# Interface mutations in a minibinder against Tail protein

The target was Tail protein.

Target sequence: MTNGKQFNLGGLMLDLQLNGKAILNIEKRLGTSIMSLYMGGNGGVVLPATNKLLIVLQGANQTHGITDKDMIGGFEKYLEAGNTPMDLNNVIQELLDEAGFFGKKKDDTKTDGELAETTLDGEPTEVTDPEETL

Starting binder sequence: SLELTEEDKELLSLFRMAPRLANYFARRIREDGDEESEEKYRRVMRALRNLRRRVARHFARKRQ

All structures and effects on binding were computed, not measured.

## Helix 2 and the target's glycine-rich loop

The first candidate carried Arg43Gln in binder helix 2, and the modelled interaction grew stronger. Arginine had touched target Gly43 and hydrogen-bonded to the Gly40 backbone. Glutamine kept these contacts, reached target Met39 and Gly44, and bonded to the Gly44 backbone, while a shift in pose set binder Ala47 against target Gly44 and Val45. Glycine leaves the backbone accessible, which probably suited glutamine's amide. This candidate became the current lead.

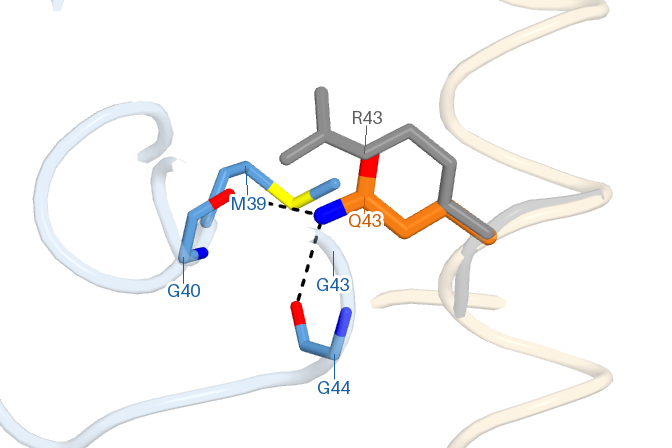
Arg43Gln, with the old binder laid onto the new pose, showing the old side chain in gray, the new in orange, and target Met39, Gly40, Gly43 and Gly44 in blue. Throughout, dashed lines are the polar contacts of just the one model drawn; the description keeps to bonds found in a majority of the models.

Glu6Thr in helix 1, with Met45Gln and Ala47Thr in helix 2, gave a predicted loss. Thr47 gained a hydrogen bond to the target's Val45 backbone, but binder Gln43 lost its backbone bonds, possibly a poor exchange. Positions 6 and 45 had little or no contact before or after. The lead was retained.

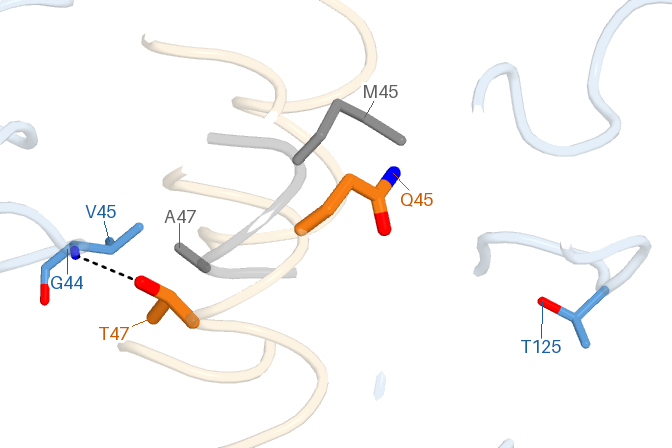
Ala47Thr and Met45Gln with target Gly44, Val45 and Thr125.

## The hydrophobic face of the binder

Ser13His, Leu14Phe and Tyr24Ile, all in helix 1, produced a large predicted loss. In the lead, Ser13 hydrogen-bonded to target Gln93, Leu14 rested on target Val45, Val46 and Leu47, and Tyr24 met target Met35 and Phe101. Larger residues at 13 and 14 may have crowded this surface, but the candidate could not be placed reliably, so the cause remained open.

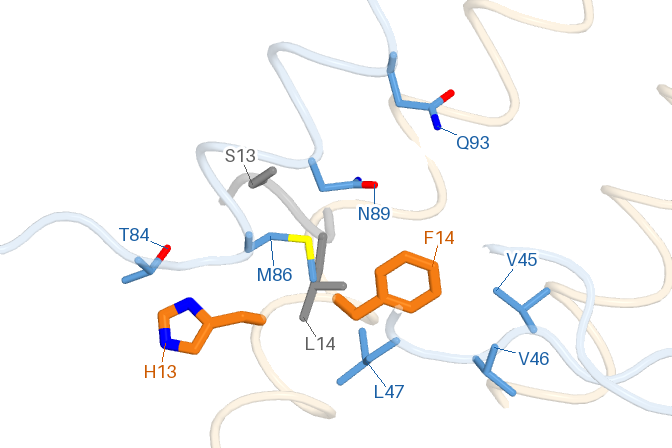
Leu14Phe and Ser13His with target residues including Val45, Val46, Leu47 and Gln93.

With Glu10Met, Pro19Ser and Met45Gln, the modelled interaction weakened. Met10 lay against target Met86 as glutamate had, while Ser19 and Gln45 only grazed the target. Binder Arg20 gained a salt bridge to target Asp97, and target Val45 exchanged contact with binder Val44 for Ala18. These mixed changes did not clearly explain the result.

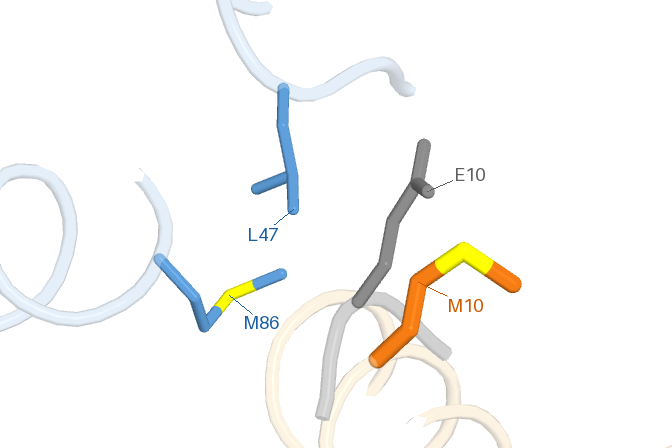
Glu10Met with target Leu47 and Met86.

Leu14Ala and Val44Ala shortened a side chain on each helix, and the modelled interaction became much weaker. Ala14 kept target Val45 but no longer reached Val46 or Leu47. Ala44 merely brushed target Met39, whereas valine had covered Met39 and Val45. The hydrogen bond from binder Ser13 to target Gln93 also disappeared. Reduced hydrophobic burial was a plausible cause, although neither mutation was tested alone.

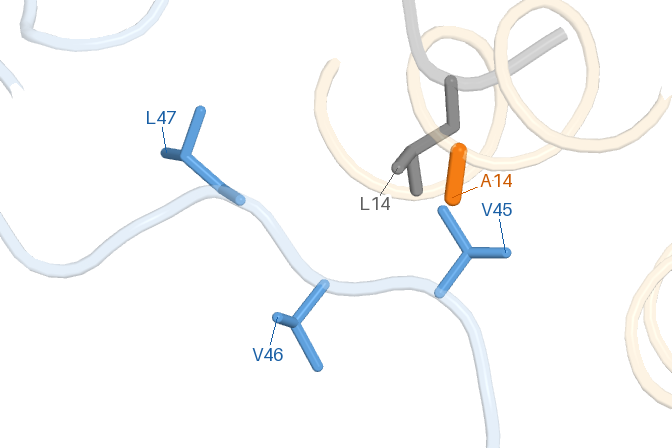
Leu14Ala with target Val45, Val46 and Leu47.

Pairing Leu21Val in helix 1 with Gln43Lys led to a large predicted loss. Leu21 had spanned target Met35, Tyr38 and Val45, but the shorter valine reached only Tyr38. Lys43 touched only target Gly43 and made none of glutamine's backbone bonds. Either deficit could have contributed.

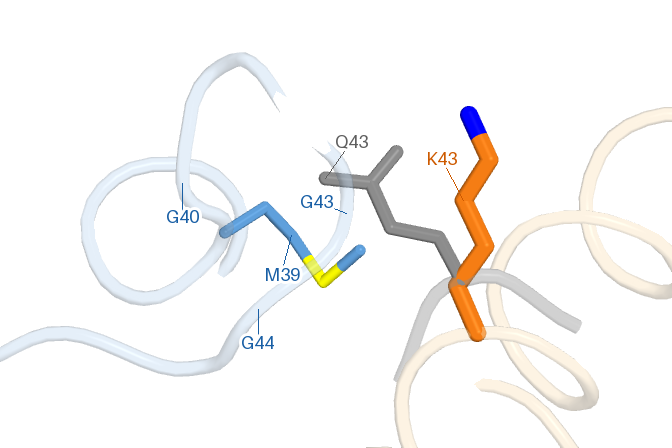
Gln43Lys with target Met39, Gly40, Gly43 and Gly44.

## Around binder positions 43 and 47

The candidate combining Glu10Val, Tyr24Ala and Gln43Asn was predicted to interact far more weakly than the lead. It yielded no trustworthy pose, so its contacts were unknown. Alanine removed the ring that had met target Met35 and Phe101, valine altered the group facing target Met86, and asparagine's amide may have fallen short of the loop backbone.

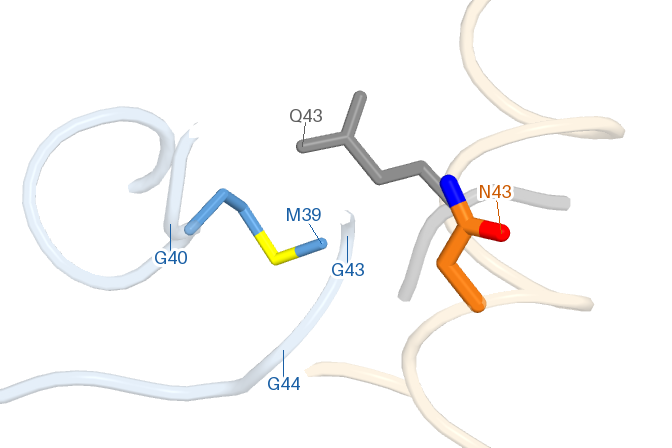
Gln43Asn with target Met39, Gly40, Gly43 and Gly44.

Ala47His, tested alone, caused a large predicted loss. Histidine kept alanine's contacts with target Gly44 and Val45 and added a hydrogen bond to the Val45 backbone. However, the pose moved, and binder Gln43 lost its backbone bonds and its contact with target Met39. Together with the Thr47 candidate, this suggested that a larger residue here disturbed the fit of helix 2 against the loop.

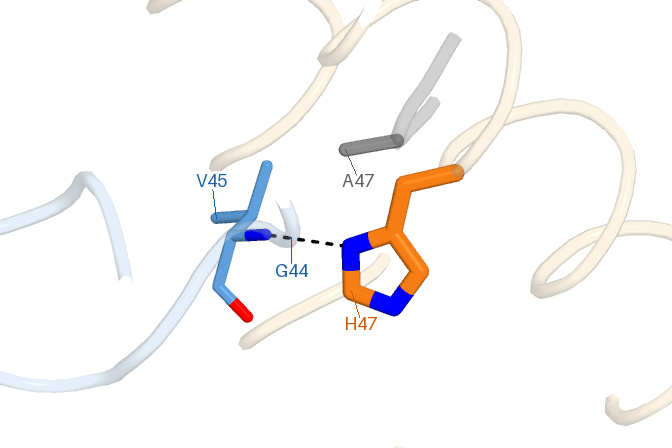
Ala47His with target Gly44 and Val45.

Arg20Lys, Asn23Gly and Gln43Ala together made the modelled interaction much weaker. Lys20 preserved the contact with target Phe102, and position 23 stayed clear of the target. Ala43 retained only target Gly43, having no side-chain amide to bond with. That probably mattered, although glycine may also have destabilized helix 1.

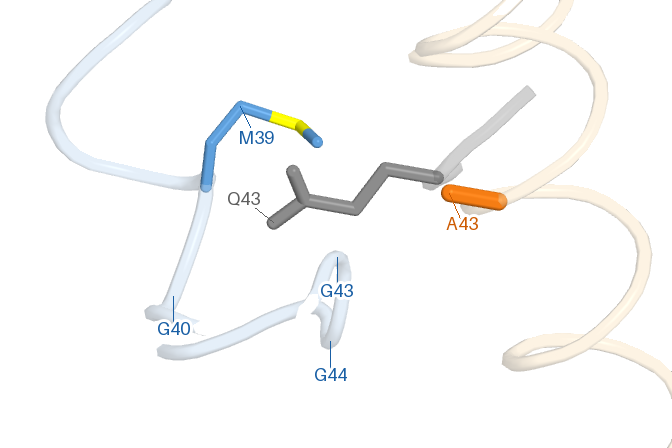
Gln43Ala with target Met39, Gly40, Gly43 and Gly44.

## Helix 1 and its flanks

Phe15Asp brought a predicted loss against the current lead, which still carried only Arg43Gln. The pose shifted, but neither residue made lasting contact with the target, so the contacts offered no explanation.

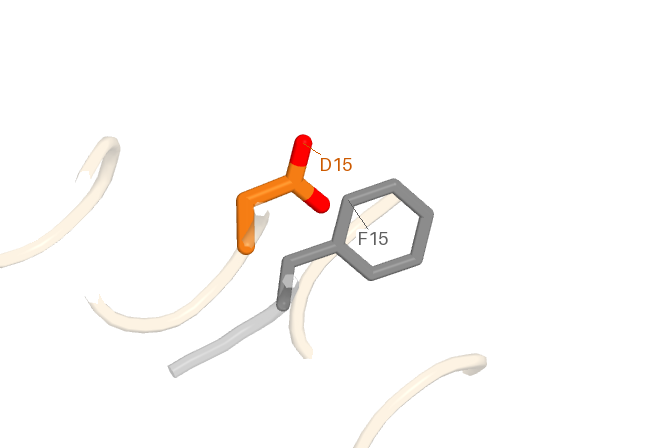
Phe15Asp, with no target residue near enough to be drawn.

When Lys9Ala, Glu10Ala and Tyr24Phe were combined, the modelled interaction weakened. Phe24 kept tyrosine's contacts with target Met35 and Phe101, and position 9 remained marginal. Ala10 only skimmed target Leu47 and Met86, whereas glutamate had rested against Met86, so the shorter side chain may have contributed.

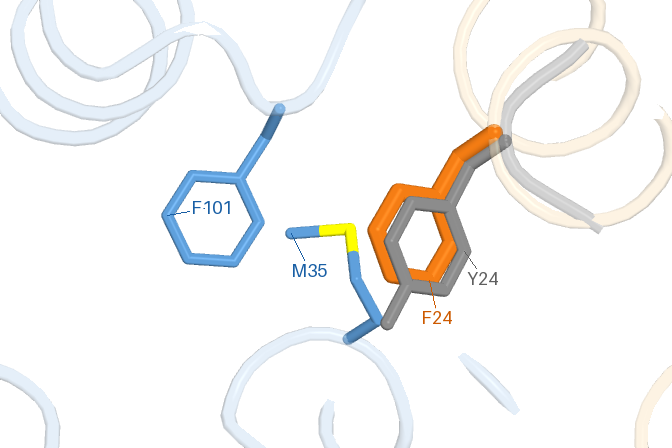
Tyr24Phe with target Met35 and Phe101.

Leu14Tyr, Arg20Ala and Lys40Arg resulted in a large predicted loss. The original residues had contacted the target's Val45–Leu47 stretch, Phe102 and Met39, respectively, and no dependable pose emerged for the candidate. As with Leu14Phe, a ring at position 14 may have fitted poorly, though both candidates carried other mutations.

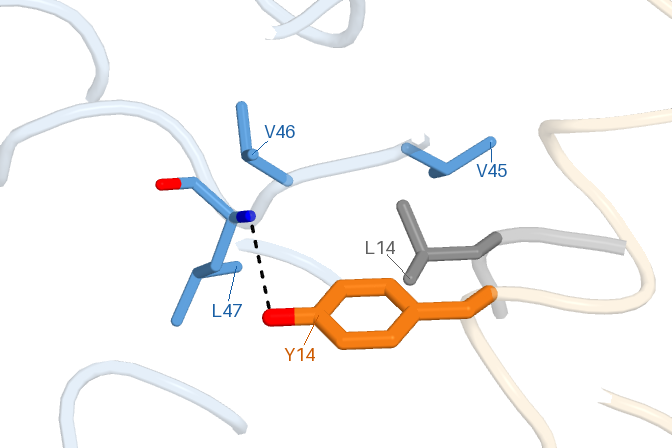
Leu14Tyr with target Val45, Val46 and Leu47.

Asn23Val left the modelled interaction essentially unchanged. Valine reached target Phe102, where asparagine had made no stable contact, but this added hydrophobic contact brought no evident benefit. The mutation was not kept.

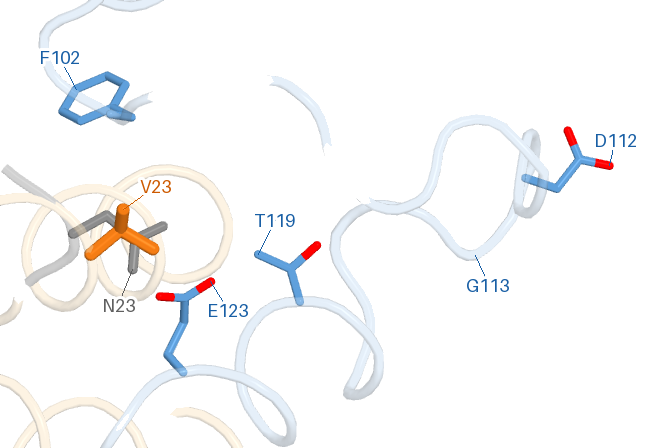
Asn23Val with target Phe102, Asp112, Gly113, Thr119 and Glu123.

For Glu6Ile, Arg20Phe and Asn23Tyr, the prediction was a large loss. Ile6 settled against target Met86, Phe20 kept the contact with target Phe102, and Tyr23 reached target Leu115. Binder Ser13, however, lost its hydrogen bond to target Gln93. The added hydrophobic groups may have drawn helix 1 into a less favorable position.

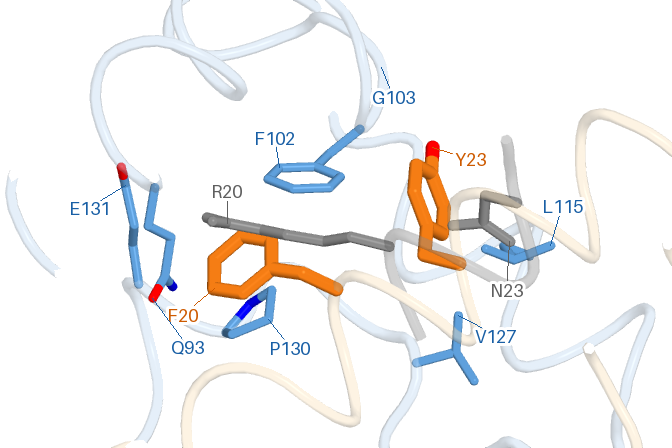
Asn23Tyr and Arg20Phe with target residues including Gln93, Phe102, Gly103 and Leu115.

Lys9Arg alone made no appreciable difference to the modelled interaction. Arginine, like lysine, offered a long cationic side chain that only grazed target Met86. The lead stayed as it was.

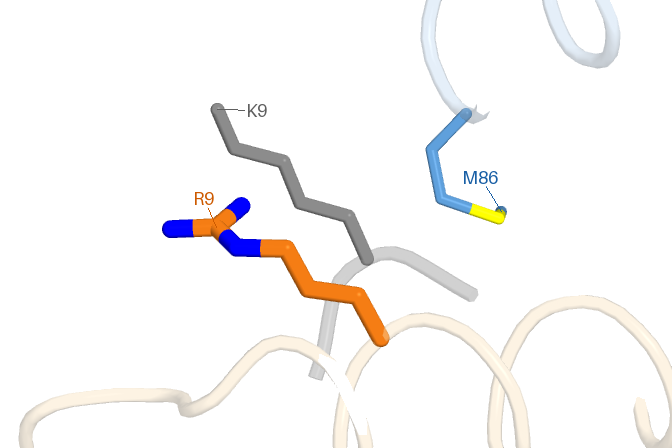
Lys9Arg with target Met86.

Lys9Arg combined with Phe25Tyr and Ala26Leu gave a predicted gain. Arg9 remained peripheral, Tyr25 kept phenylalanine's contact with target Met39, and Leu26 reached target Pro124, which alanine had not. Binder Leu21 also came against target Met39. Since Lys9Arg alone had been neutral, the gain probably involved Tyr25, Leu26 or both. All three mutations were carried into the new lead.

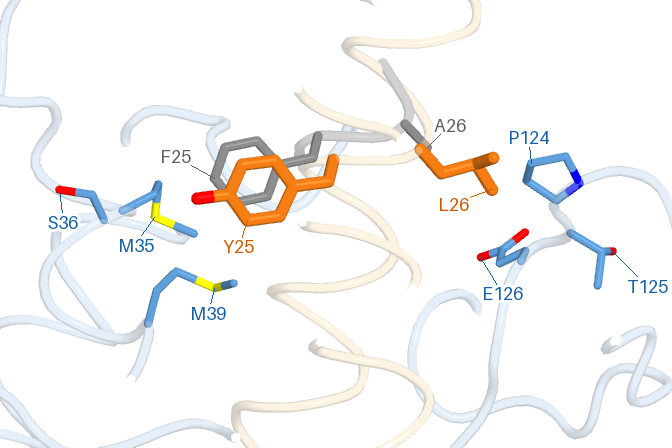
Phe25Tyr and Ala26Leu with target residues including Met35, Ser36, Met39 and Pro124.

Phe15Glu, Arg20Val and Leu26Val left the modelled interaction about level with this lead. Val20 contacted target Met35, Phe101 and Phe102 and removed a positive charge near target Lys105, while binder Arg16 formed a salt bridge with target Asp97. In exchange, positions 15 and 26 lost target Pro130 and Pro124, and binder Gln43 lost its backbone bonds. These effects may have cancelled, and the candidate was not adopted.

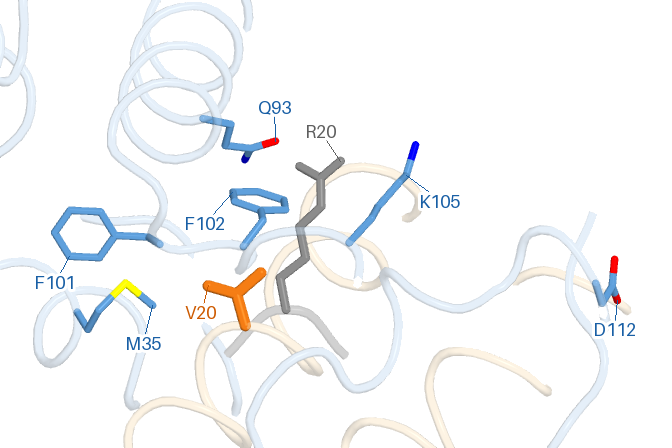
Arg20Val with target residues including Met35, Phe101, Phe102 and Lys105.

## Helix 2 beside target Met39

With Glu39Arg and Val44Ala, the modelled interaction became stronger. Binder position 39 had no persistent contact before or after, and Ala44 touched target Met39 and Val45 more lightly than valine had. The new contacts lay on helix 1, where Glu6 hydrogen-bonded to target Thr84 and Arg9 settled against target Met86. The pair may therefore have acted by repositioning the binder, and both mutations were kept. The result also suggested that Leu14Ala had driven the earlier loss alongside Val44Ala, although the backgrounds differed.

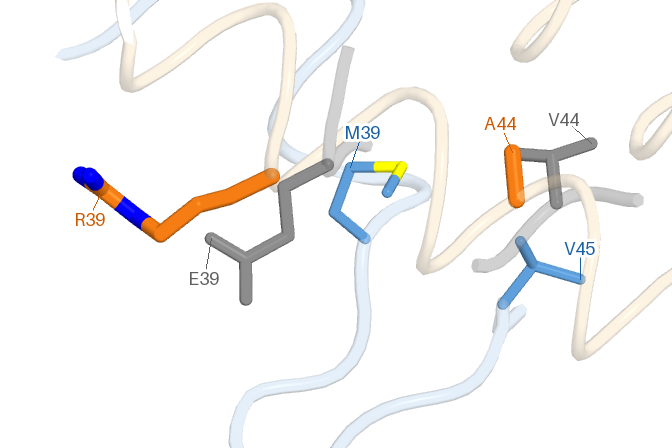
Val44Ala and Glu39Arg with target Met39 and Val45.

## The interface as a whole

The best design carried Lys9Arg, Phe25Tyr, Ala26Leu, Glu39Arg, Arg43Gln and Val44Ala. Its interface was predicted with confidence, and its modelled interaction was far stronger than that of the starting binder.

Final binder sequence: SLELTEEDRELLSLFRMAPRLANYYLRRIREDGDEESERKYRQAMRALRNLRRRVARHFARKRQ

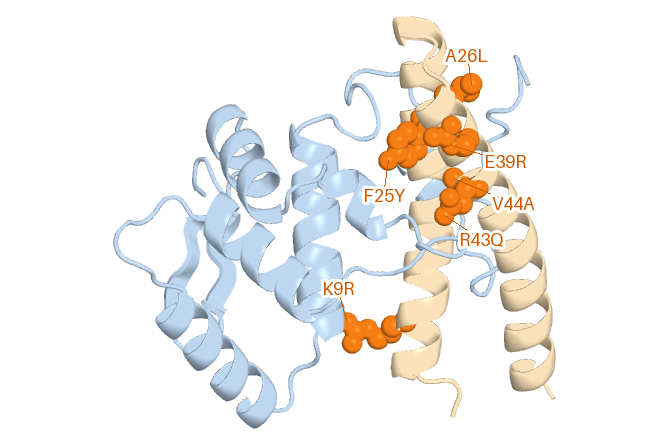
The final complex, with the target in pale blue, the binder in pale orange and the side chains that differ from the start as orange spheres.

On helix 1, the predictions favored a hydrophobic face: Leu14 on target Val45–Leu47, Met17 on target Tyr38 and Phe102, Leu21 among target Met35, Tyr38, Met39 and Val45, and aromatic residues at 24 and 25 on target Met35 and Met39. Polar contacts bordered this face. Binder Glu6, Ser13 and Arg27 hydrogen-bonded to target Thr84, Gln93 and the Phe101 backbone, respectively, and binder Arg9 paired with target Asp87.

On helix 2, the predictions favored glutamine at 43, whose amide reached the backbone of target Gly40 and Gly44, and a small alanine at 47. Position 44 could accept alanine, at least alongside Arg39 in the improved background.

The predictions disfavored histidine at 47 and aspartate at 15. Less directly, since the mutations came in groups, they argued against replacing Gln43, shrinking Leu14, Leu21 or Tyr24 to smaller aliphatic residues, or placing a ring at 14. Added contacts brought no predicted gain when they came at the expense of the hydrogen bonds made by Ser13 or Gln43.